Nanobody mutations against a HigB family toxin

The target is a type II toxin-antitoxin system HigB family toxin: MHIVTEKHLNGASEQYSEAAKEVAAWRKIAKAARWRNFLEVRQVFKDADDVGGYVIFNIRQNRYRLITIIHYSREKDGRSTEGHIYIRSFLTHKQYDNRANWDRGVPR

The starting nanobody, numbered sequentially rather than by an antibody scheme: EVQLVESGGGLVQAGGSLRLSCVASGITDDLYASAWYRQPPGNERDWVATIFFSSTSYADSVKGRFTVSRDNAKNTLYLQMNSLEPEDTATYYCWDFVNKIWGQGTLVTVSS

Folding the sequences together gives this model.
Amino acid sequence: MHIVTEKHLNGASEQYSEAAKEVAAWRKIAKAARWRNFLEVRQVFKDADDVGGYVIFNIRQNRYRLITIIHYSREKDGRSTEGHIYIRSFLTHKQYDNRANWDRGVPR
Amino acid sequence: EVQLVESGGGLVQAGGSLRLSCVASGITDDLYASAWYRQPPGNERDWVATIFFSSTSYADSVKGRFTVSRDNAKNTLYLQMNSLEPEDTATYYCWDFVNKIWGQGTLVTVSS
């Protein structure tokens, strides 16, 4: 998958050092993946949610939420697109409860 | 180069237990994002279990019977299989999501 707005992942790792290792692992897996649908996402990230056009990942169990929009890889005639993941925000559990934060990168 | 080698497969009676091992060799990241798959005879390869750092996930058909774990010091992924059923008969493969590498597989046969 091609990751868009990687600066939000960098910001998350800088602001939440305890999440940095799992954010780096998530990034590696997502870059190497060609997810065709949400079921393929859940084969890796079983706690991921599909909510209102967002795909939400848990980081450090339930401490953080990585909010994304995914344009899945398409496969036709033996060819596949890479797909795109748009990083919308990286939120604490409390910040996640406010839907206004979901498109605001890494709130303070 | 990372290489995955499964072991611990064999013939076991229904209701029995086996522990599979998957040893990673080579210089790379730990097995922090890995999975077990299985291929029953004449069928497609099916997902069994995933481990991501401290999070584990299981296919419904194996929940409560199988446990995936990892020993980072040994770069080894484990699958503890309890209460085995004839339907668990398959070749079991380990998979590394980071390096996109399969192991060679280990055969598990569960007899009634």

Every structure and every binding outcome here comes from computational prediction, not measurement.

1. Are A33N, T50S and F97S together beneficial, detrimental or neutral? The nanobody's Ala33 (CDR1) rests on target Ile29, Thr50 (CDR2) and Phe97 (CDR3) lie against target Val44, and Thr50 also hydrogen-bonds to the target's Gln43 backbone. Detrimental, by prediction. No reliable pose emerges, plausibly because all three mutations weaken the cover over a hydrophobic patch.

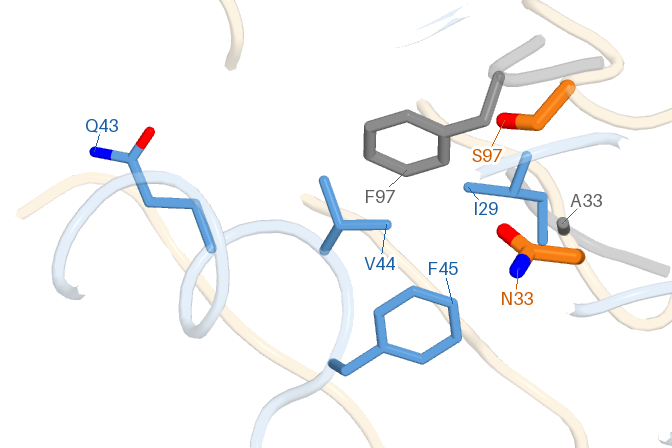
F97S and A33N near target Ile29, Gln43, Val44 and Phe45, with old side chains gray, new ones orange and target residues blue. Each close-up shows one of several predicted models, with close polar atoms joined by dashes; a bond that most other predictions lack is treated as absent in the text.

2. Do D29W and S57E make the nanobody stick better? Asp29 (CDR1) forms a salt bridge with target Lys28, and Ser57 (CDR2) meets target Lys46. No, predicted binding worsens, and the placement becomes uncertain. Glutamate might seem a natural partner for lysine, but any such gain fails to rescue this pair.

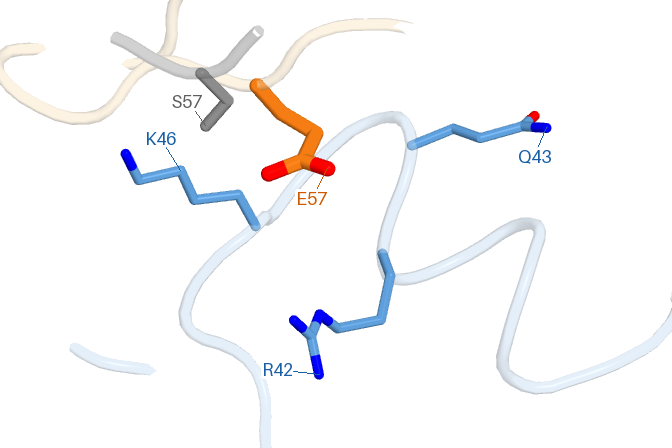
S57E near target Arg42, Gln43 and Lys46.

3. With F53W and V98F, is binding more or less avid than the parent sequence's? Phe53 (CDR2) covers the target's helical Lys21, Glu22 and Ala25, while Val98 (CDR3) grazes its Lys28 and Ile29. Much less avid, the prediction says. The complex is unresolved; two bulkier side chains may crowd the helix.

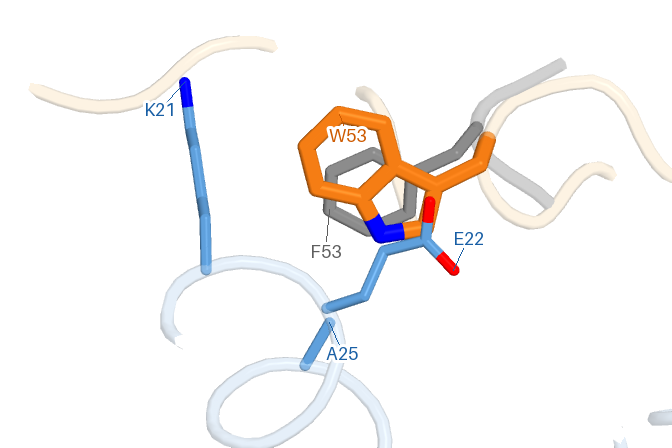
F53W near target Lys21, Glu22 and Ala25.

4. Does the A33I, F53L variant lose affinity? Ala33 touches target Ile29, and Phe53 spans target Lys21, Glu22 and Ala25. Yes, predicted affinity falls. Both replacements are hydrophobic, so shape may be the difficulty, though there is no dependable pose to check.

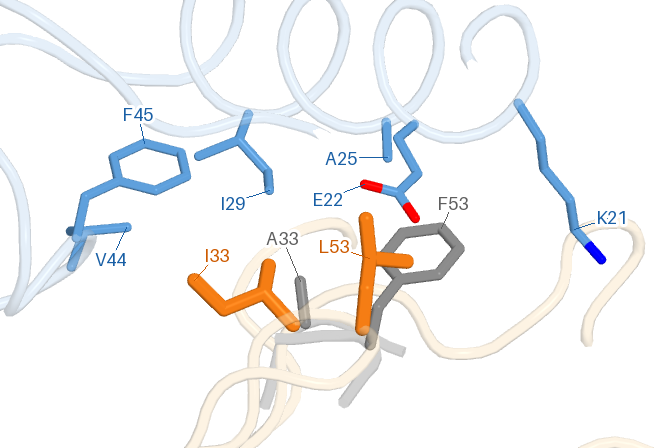
F53L and A33I near target Lys21, Glu22, Ala25, Ile29, Val44 and Phe45.

5. How should we label D29M with F52L? Asp29 pairs with target Lys28, and Phe52 (CDR2) reaches target Ala25, Ile29 and Phe45. Neutral, as modelled. Met29 finds no lasting partner, Leu52 keeps only Phe45, and the nanobody's Thr50 leaves target Val44. The contacts do not explain why these losses cost so little, but the salt bridge appears dispensable.

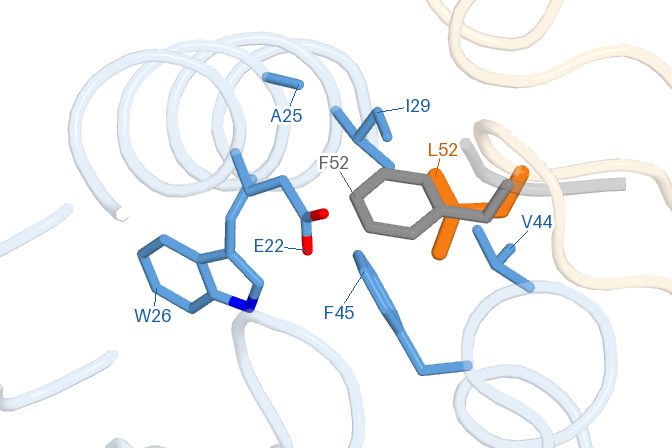
F52L near target Ala25, Ile29 and Phe45.

6. Do F97V and K100S improve the grip? In CDR3, Phe97 leans on target Val44, while Lys100 touches target Ala32 and hydrogen-bonds to its backbone. No, computed binding is worse, with no trustworthy pose. Perhaps the shorter side chains cannot reach those surfaces.

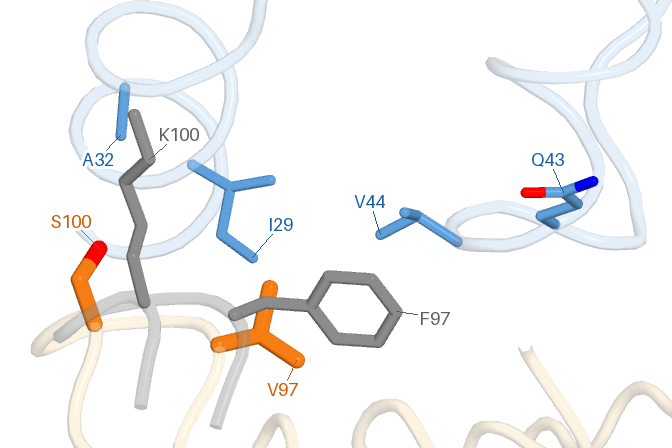
F97V and K100S near target Ile29, Ala32, Gln43 and Val44.

7. Will Y32W with S57G bind more or less avidly? Tyr32 (CDR1) sits on target Ala25, and Ser57 on target Lys46. About equally avidly, in the model. Trp32 meets target Lys21 instead, and Gly57 only brushes Lys46, suggesting that neither original side chain is essential.

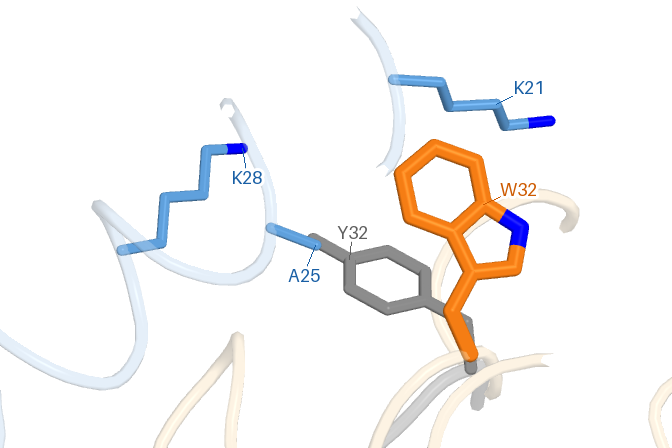
Y32W near target Lys21, Ala25 and Lys28.

8. Is affinity lost with F97L and V98L? Phe97 contacts target Val44, and Val98 hardly reaches target Lys28 and Ile29. No, predicted affinity rises, and this becomes the parent sequence. Leu97 bridges target Ile29 and Val44, while Leu98 lies along target Ala25, Lys28 and Ile29 and makes a backbone hydrogen bond to Lys28. The nanobody's Ser57 gains a bond to the target's Gln43 backbone, although its Tyr32 leaves Ala25. The two leucines probably fill the hydrophobic surface more snugly.

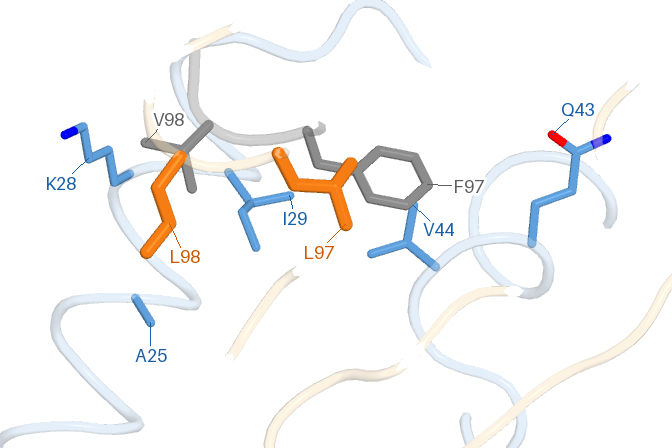
V98L and F97L near target Ala25, Lys28, Ile29, Gln43 and Val44.

9. Is F52I with F53L helpful, harmful or neutral? Phe52 now contacts target Glu22, Ala25, Trp26, Ile29 and Phe45, and Phe53 target Lys21, Glu22 and Ala25. The prediction is neutral. The pose shifts, putting Ile52 on target Val44 and Phe45, and Leu53 on target Glu22, Trp26 and Phe45. New CDR1 contacts with the helix may offset those that the nanobody's Trp47 and Thr50 lose at target Gln43 and Val44.

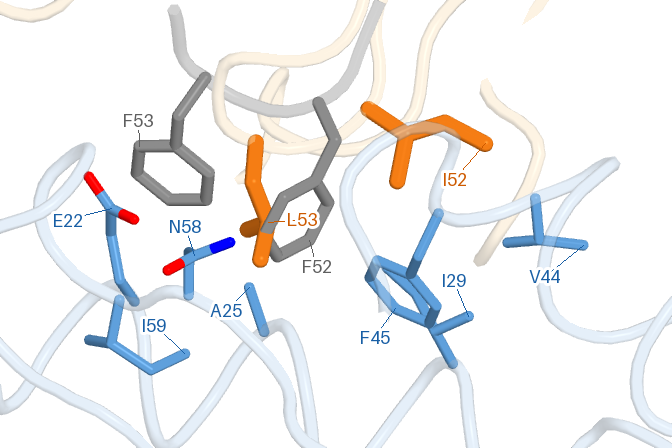
F52I and F53L near target Glu22, Ala25, Ile29, Val44 and Phe45.

10. Do F53D and S55Y tighten binding? Phe53 lies over target Lys21, Glu22 and Ala25, while Ser55 (CDR2) skims target Lys46 and Asp47. No, predicted binding is far worse, and no convincing pose forms. Aspartate removes a hydrophobic face and brings negative charge near Glu22, a likely penalty, though tyrosine's bulk could also contribute.

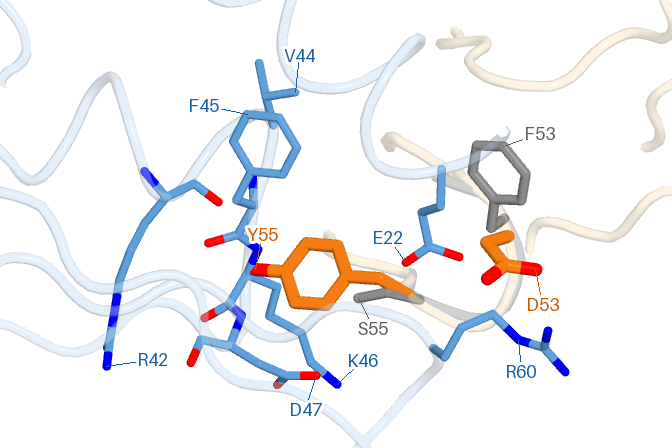
S55Y and F53D laid onto the parent sequence's pose, near target Glu22, Phe45, Lys46 and Asp47.

11. Do F53L, S54G and S57I give more or less avid binding? Phe53 covers the target helix, Ser54 (CDR2) hydrogen-bonds to target Gln61, and Ser57 touches target Lys46 and bonds to the target's Gln43 backbone. Far less avid, as computed. The placement is unreliable, perhaps because two hydrogen-bonding hydroxyls disappear along with the ring.

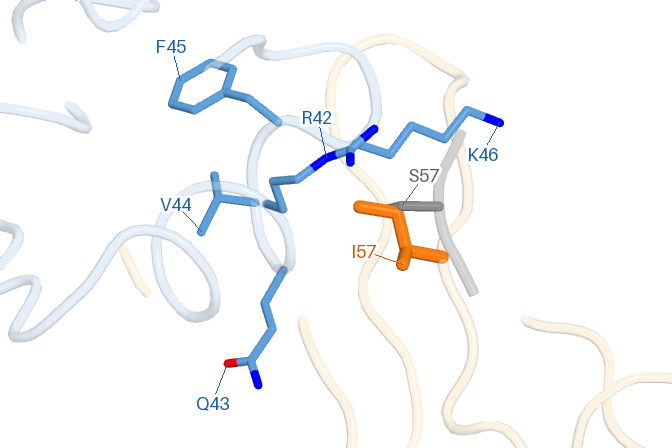
S57I near target Arg42, Gln43 and Lys46.

12. Do D29E and L98I cost affinity? Asp29 now forms its salt bridge with target Lys21, and Leu98 touches target Ala25, Lys28 and Ile29. No, predicted affinity is roughly preserved. Glu29 merely grazes Lys28, and Ile98 keeps all three contacts without the backbone hydrogen bond. The packing seems to matter more than either polar link.

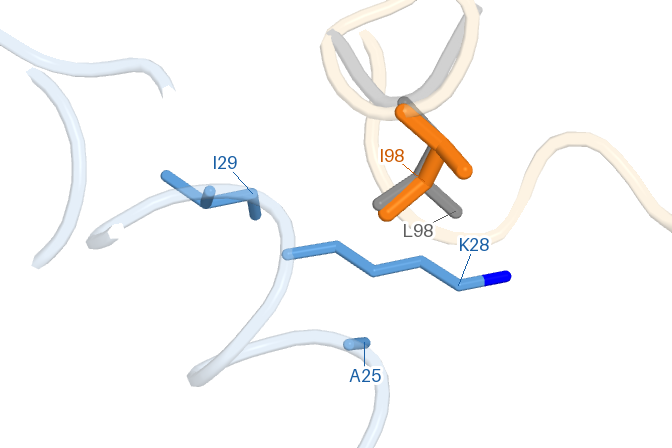
L98I near target Ala25, Lys28 and Ile29.

13. Which label fits Y32L, T56W and S57N? Tyr32 hydrogen-bonds to target Lys21, Thr56 (CDR2) makes a backbone bond to target Lys46, and Ser57 touches Lys46 and bonds to the target's Gln43 backbone. Beneficial, by prediction, so all three enter the parent sequence. Leu32 rests against Lys21, Trp56 scarcely meets Lys46, and Asn57 keeps Lys46 while bonding to the target's Arg42 backbone. Its longer polar reach may help, but no mutation is isolated.

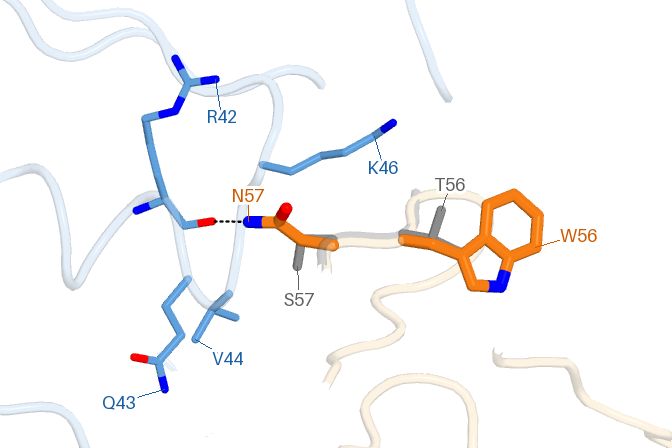
S57N and T56W near target Arg42, Gln43, Val44 and Lys46.

14. Does the nanobody hold on better with F52Y and N99R? Phe52 nestles among target Glu22, Ala25, Trp26, Ile29 and Phe45, while Asn99 (CDR3) just reaches target Lys28. No, modelled binding is much worse. With no credible pose, we cannot blame either the added hydroxyl or the added charge.

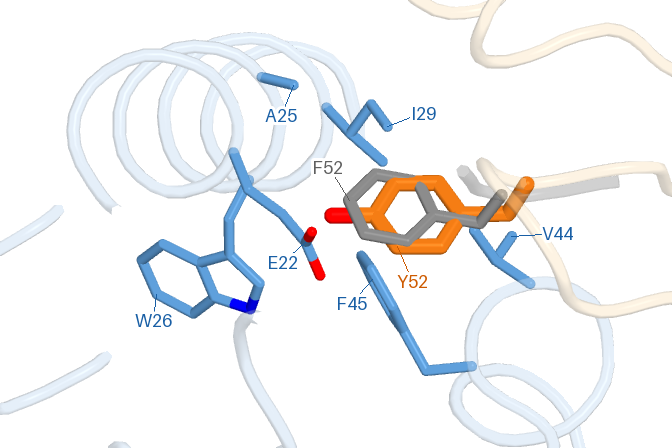
F52Y near target Glu22, Ala25, Trp26, Ile29 and Phe45.

15. Is the F52M, L98F variant more or less avid? Phe52 occupies that same site, and Leu98 lines target Ala25, Lys28 and Ile29. Far less avid, the model predicts, and the pose is undefined. Phenylalanine at 98 also features in trial 3, so it may be too bulky, although it has company both times.

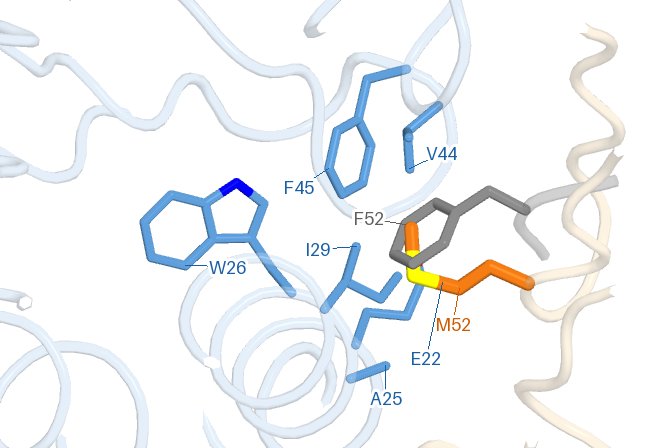
F52M near target Ala25, Trp26, Ile29 and Phe45.

16. Do S34M, F52Y and K100I sacrifice affinity? Ser34 (CDR1) has no steady partner, Phe52 lies between the target's helix and its Phe45, and Lys100 now only brushes target Ala32. No, predicted affinity grows, giving a new parent sequence. Tyr52 settles on target Ile29, Val44 and Phe45, Ile100 presses against Ala32, and Met34 makes no lasting contact. Hydrophobic cover for Ala32 may contribute, and trial 14 suggests that tyrosine's effect depends on its company.

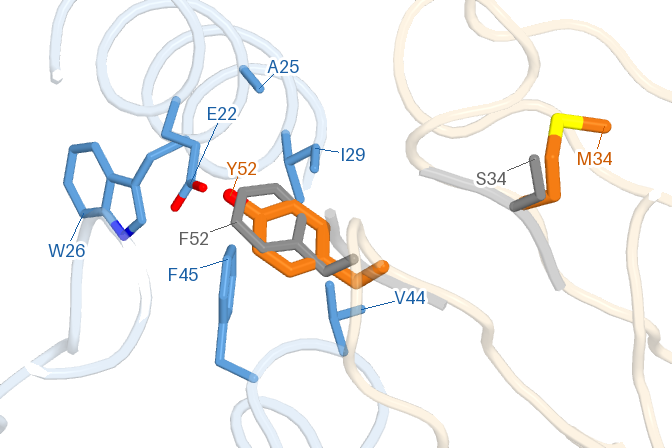
F52Y and S34M, with target Ala25, Ile29, Val44 and Phe45.

17. Are D30N and L98V beneficial, detrimental or neutral? Asp30 (CDR1) lightly touches target Lys21, and Leu98 spans target Ala25, Lys28 and Ile29. Detrimental, as computed. Asn30 has no steady contact, and Val98 keeps Ala25 and Ile29 but loses Lys28. Valine is probably a little short, though removing a negative charge near Lys21 may also matter.

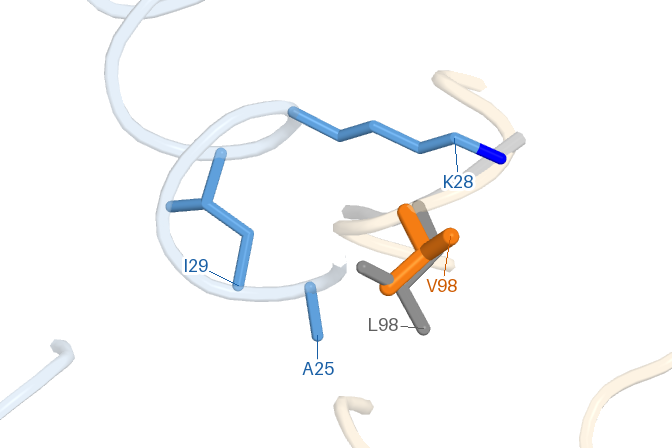
L98V near target Ala25, Lys28 and Ile29.

18. Will T50E and L97M strengthen binding? Thr50 bonds to the target's Gln43 backbone and touches its Val44, while Leu97 bridges target Ile29 and Val44. No, predicted binding drops sharply, leaving no reliable pose. Glutamate cannot donate a hydrogen bond as threonine can and may bury a charge, but methionine could share the blame.

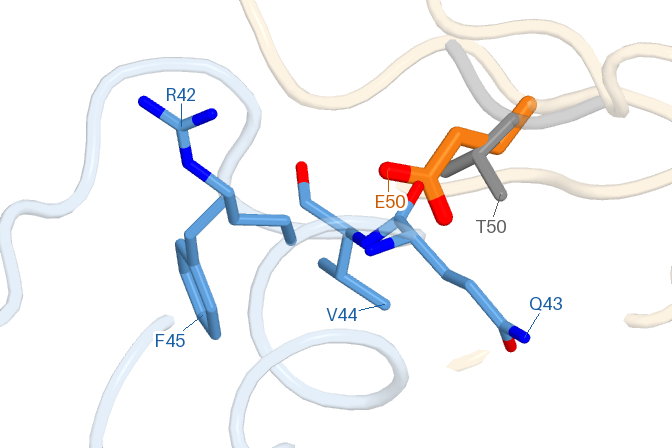
T50E laid onto the parent sequence's pose, near target Arg42, Gln43, Val44 and Phe45.

19. Do W56T and N99R make binding more or less avid? Trp56 now makes a backbone hydrogen bond to target Lys46, and Asn99 has no steady partner. More avid, by prediction, and both are kept. Thr56 retains the bond and Arg99 finds no lasting contact, so the contacts leave the gain unexplained. Tyr52 and Arg99, which fare poorly together in trial 14, are tolerated in this background.

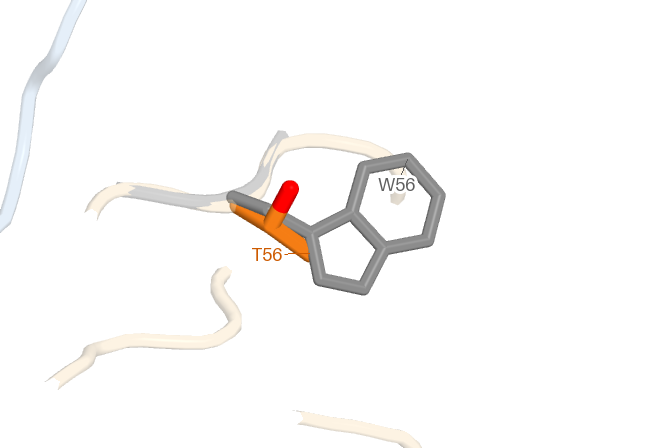
W56T, with no target residue close enough to be drawn.

The best design overall comes from trial 19 and carries Y32L, S34M, F52Y, S57N, F97L, V98L, N99R and K100I: EVQLVESGGGLVQAGGSLRLSCVASGITDDLLAMAWYRQPPGNERDWVATIYFSSTNYADSVKGRFTVSRDNAKNTLYLQMNSLEPEDTATYYCWDLLRIIWGQGTLVTVSS

It is predicted to bind far better than the starting nanobody, with moderate confidence in the interface.

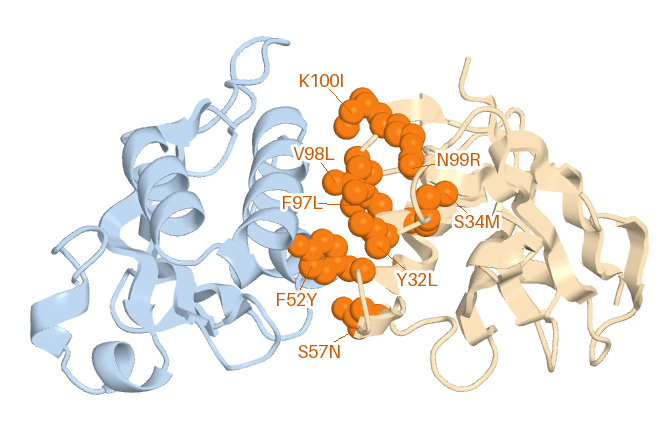
The final complex, with the target pale blue, the nanobody pale orange and side chains that differ from the start as orange spheres.

What, then, does this target want? The predictions favor close hydrophobic cover over its Ala25, Ile29, Ala32, Val44 and Phe45. The nanobody supplies this with leucine at 97, leucine at 98 (isoleucine does about as well), isoleucine at 100 and aromatic rings at 52 and 53, although aliphatic replacements for those rings can break even. Around this patch, the predictions favor neutral hydrogen-bonding partners: the nanobody's Thr50 and Asn57 for the target's Gln43 and Arg42 backbone, and the backbone at position 56 for target Lys46. Framework Trp47 adds packing against target Gln43, while a salt bridge from position 29 seems optional.

The predictions argue against acidic side chains at nanobody positions 50, 53 and 57, serine or valine at 97, tryptophan at 53 and phenylalanine at 98. Every trial combines mutations, so these preferences remain inferences, and a mutation that fares poorly in one background may deserve a try in another.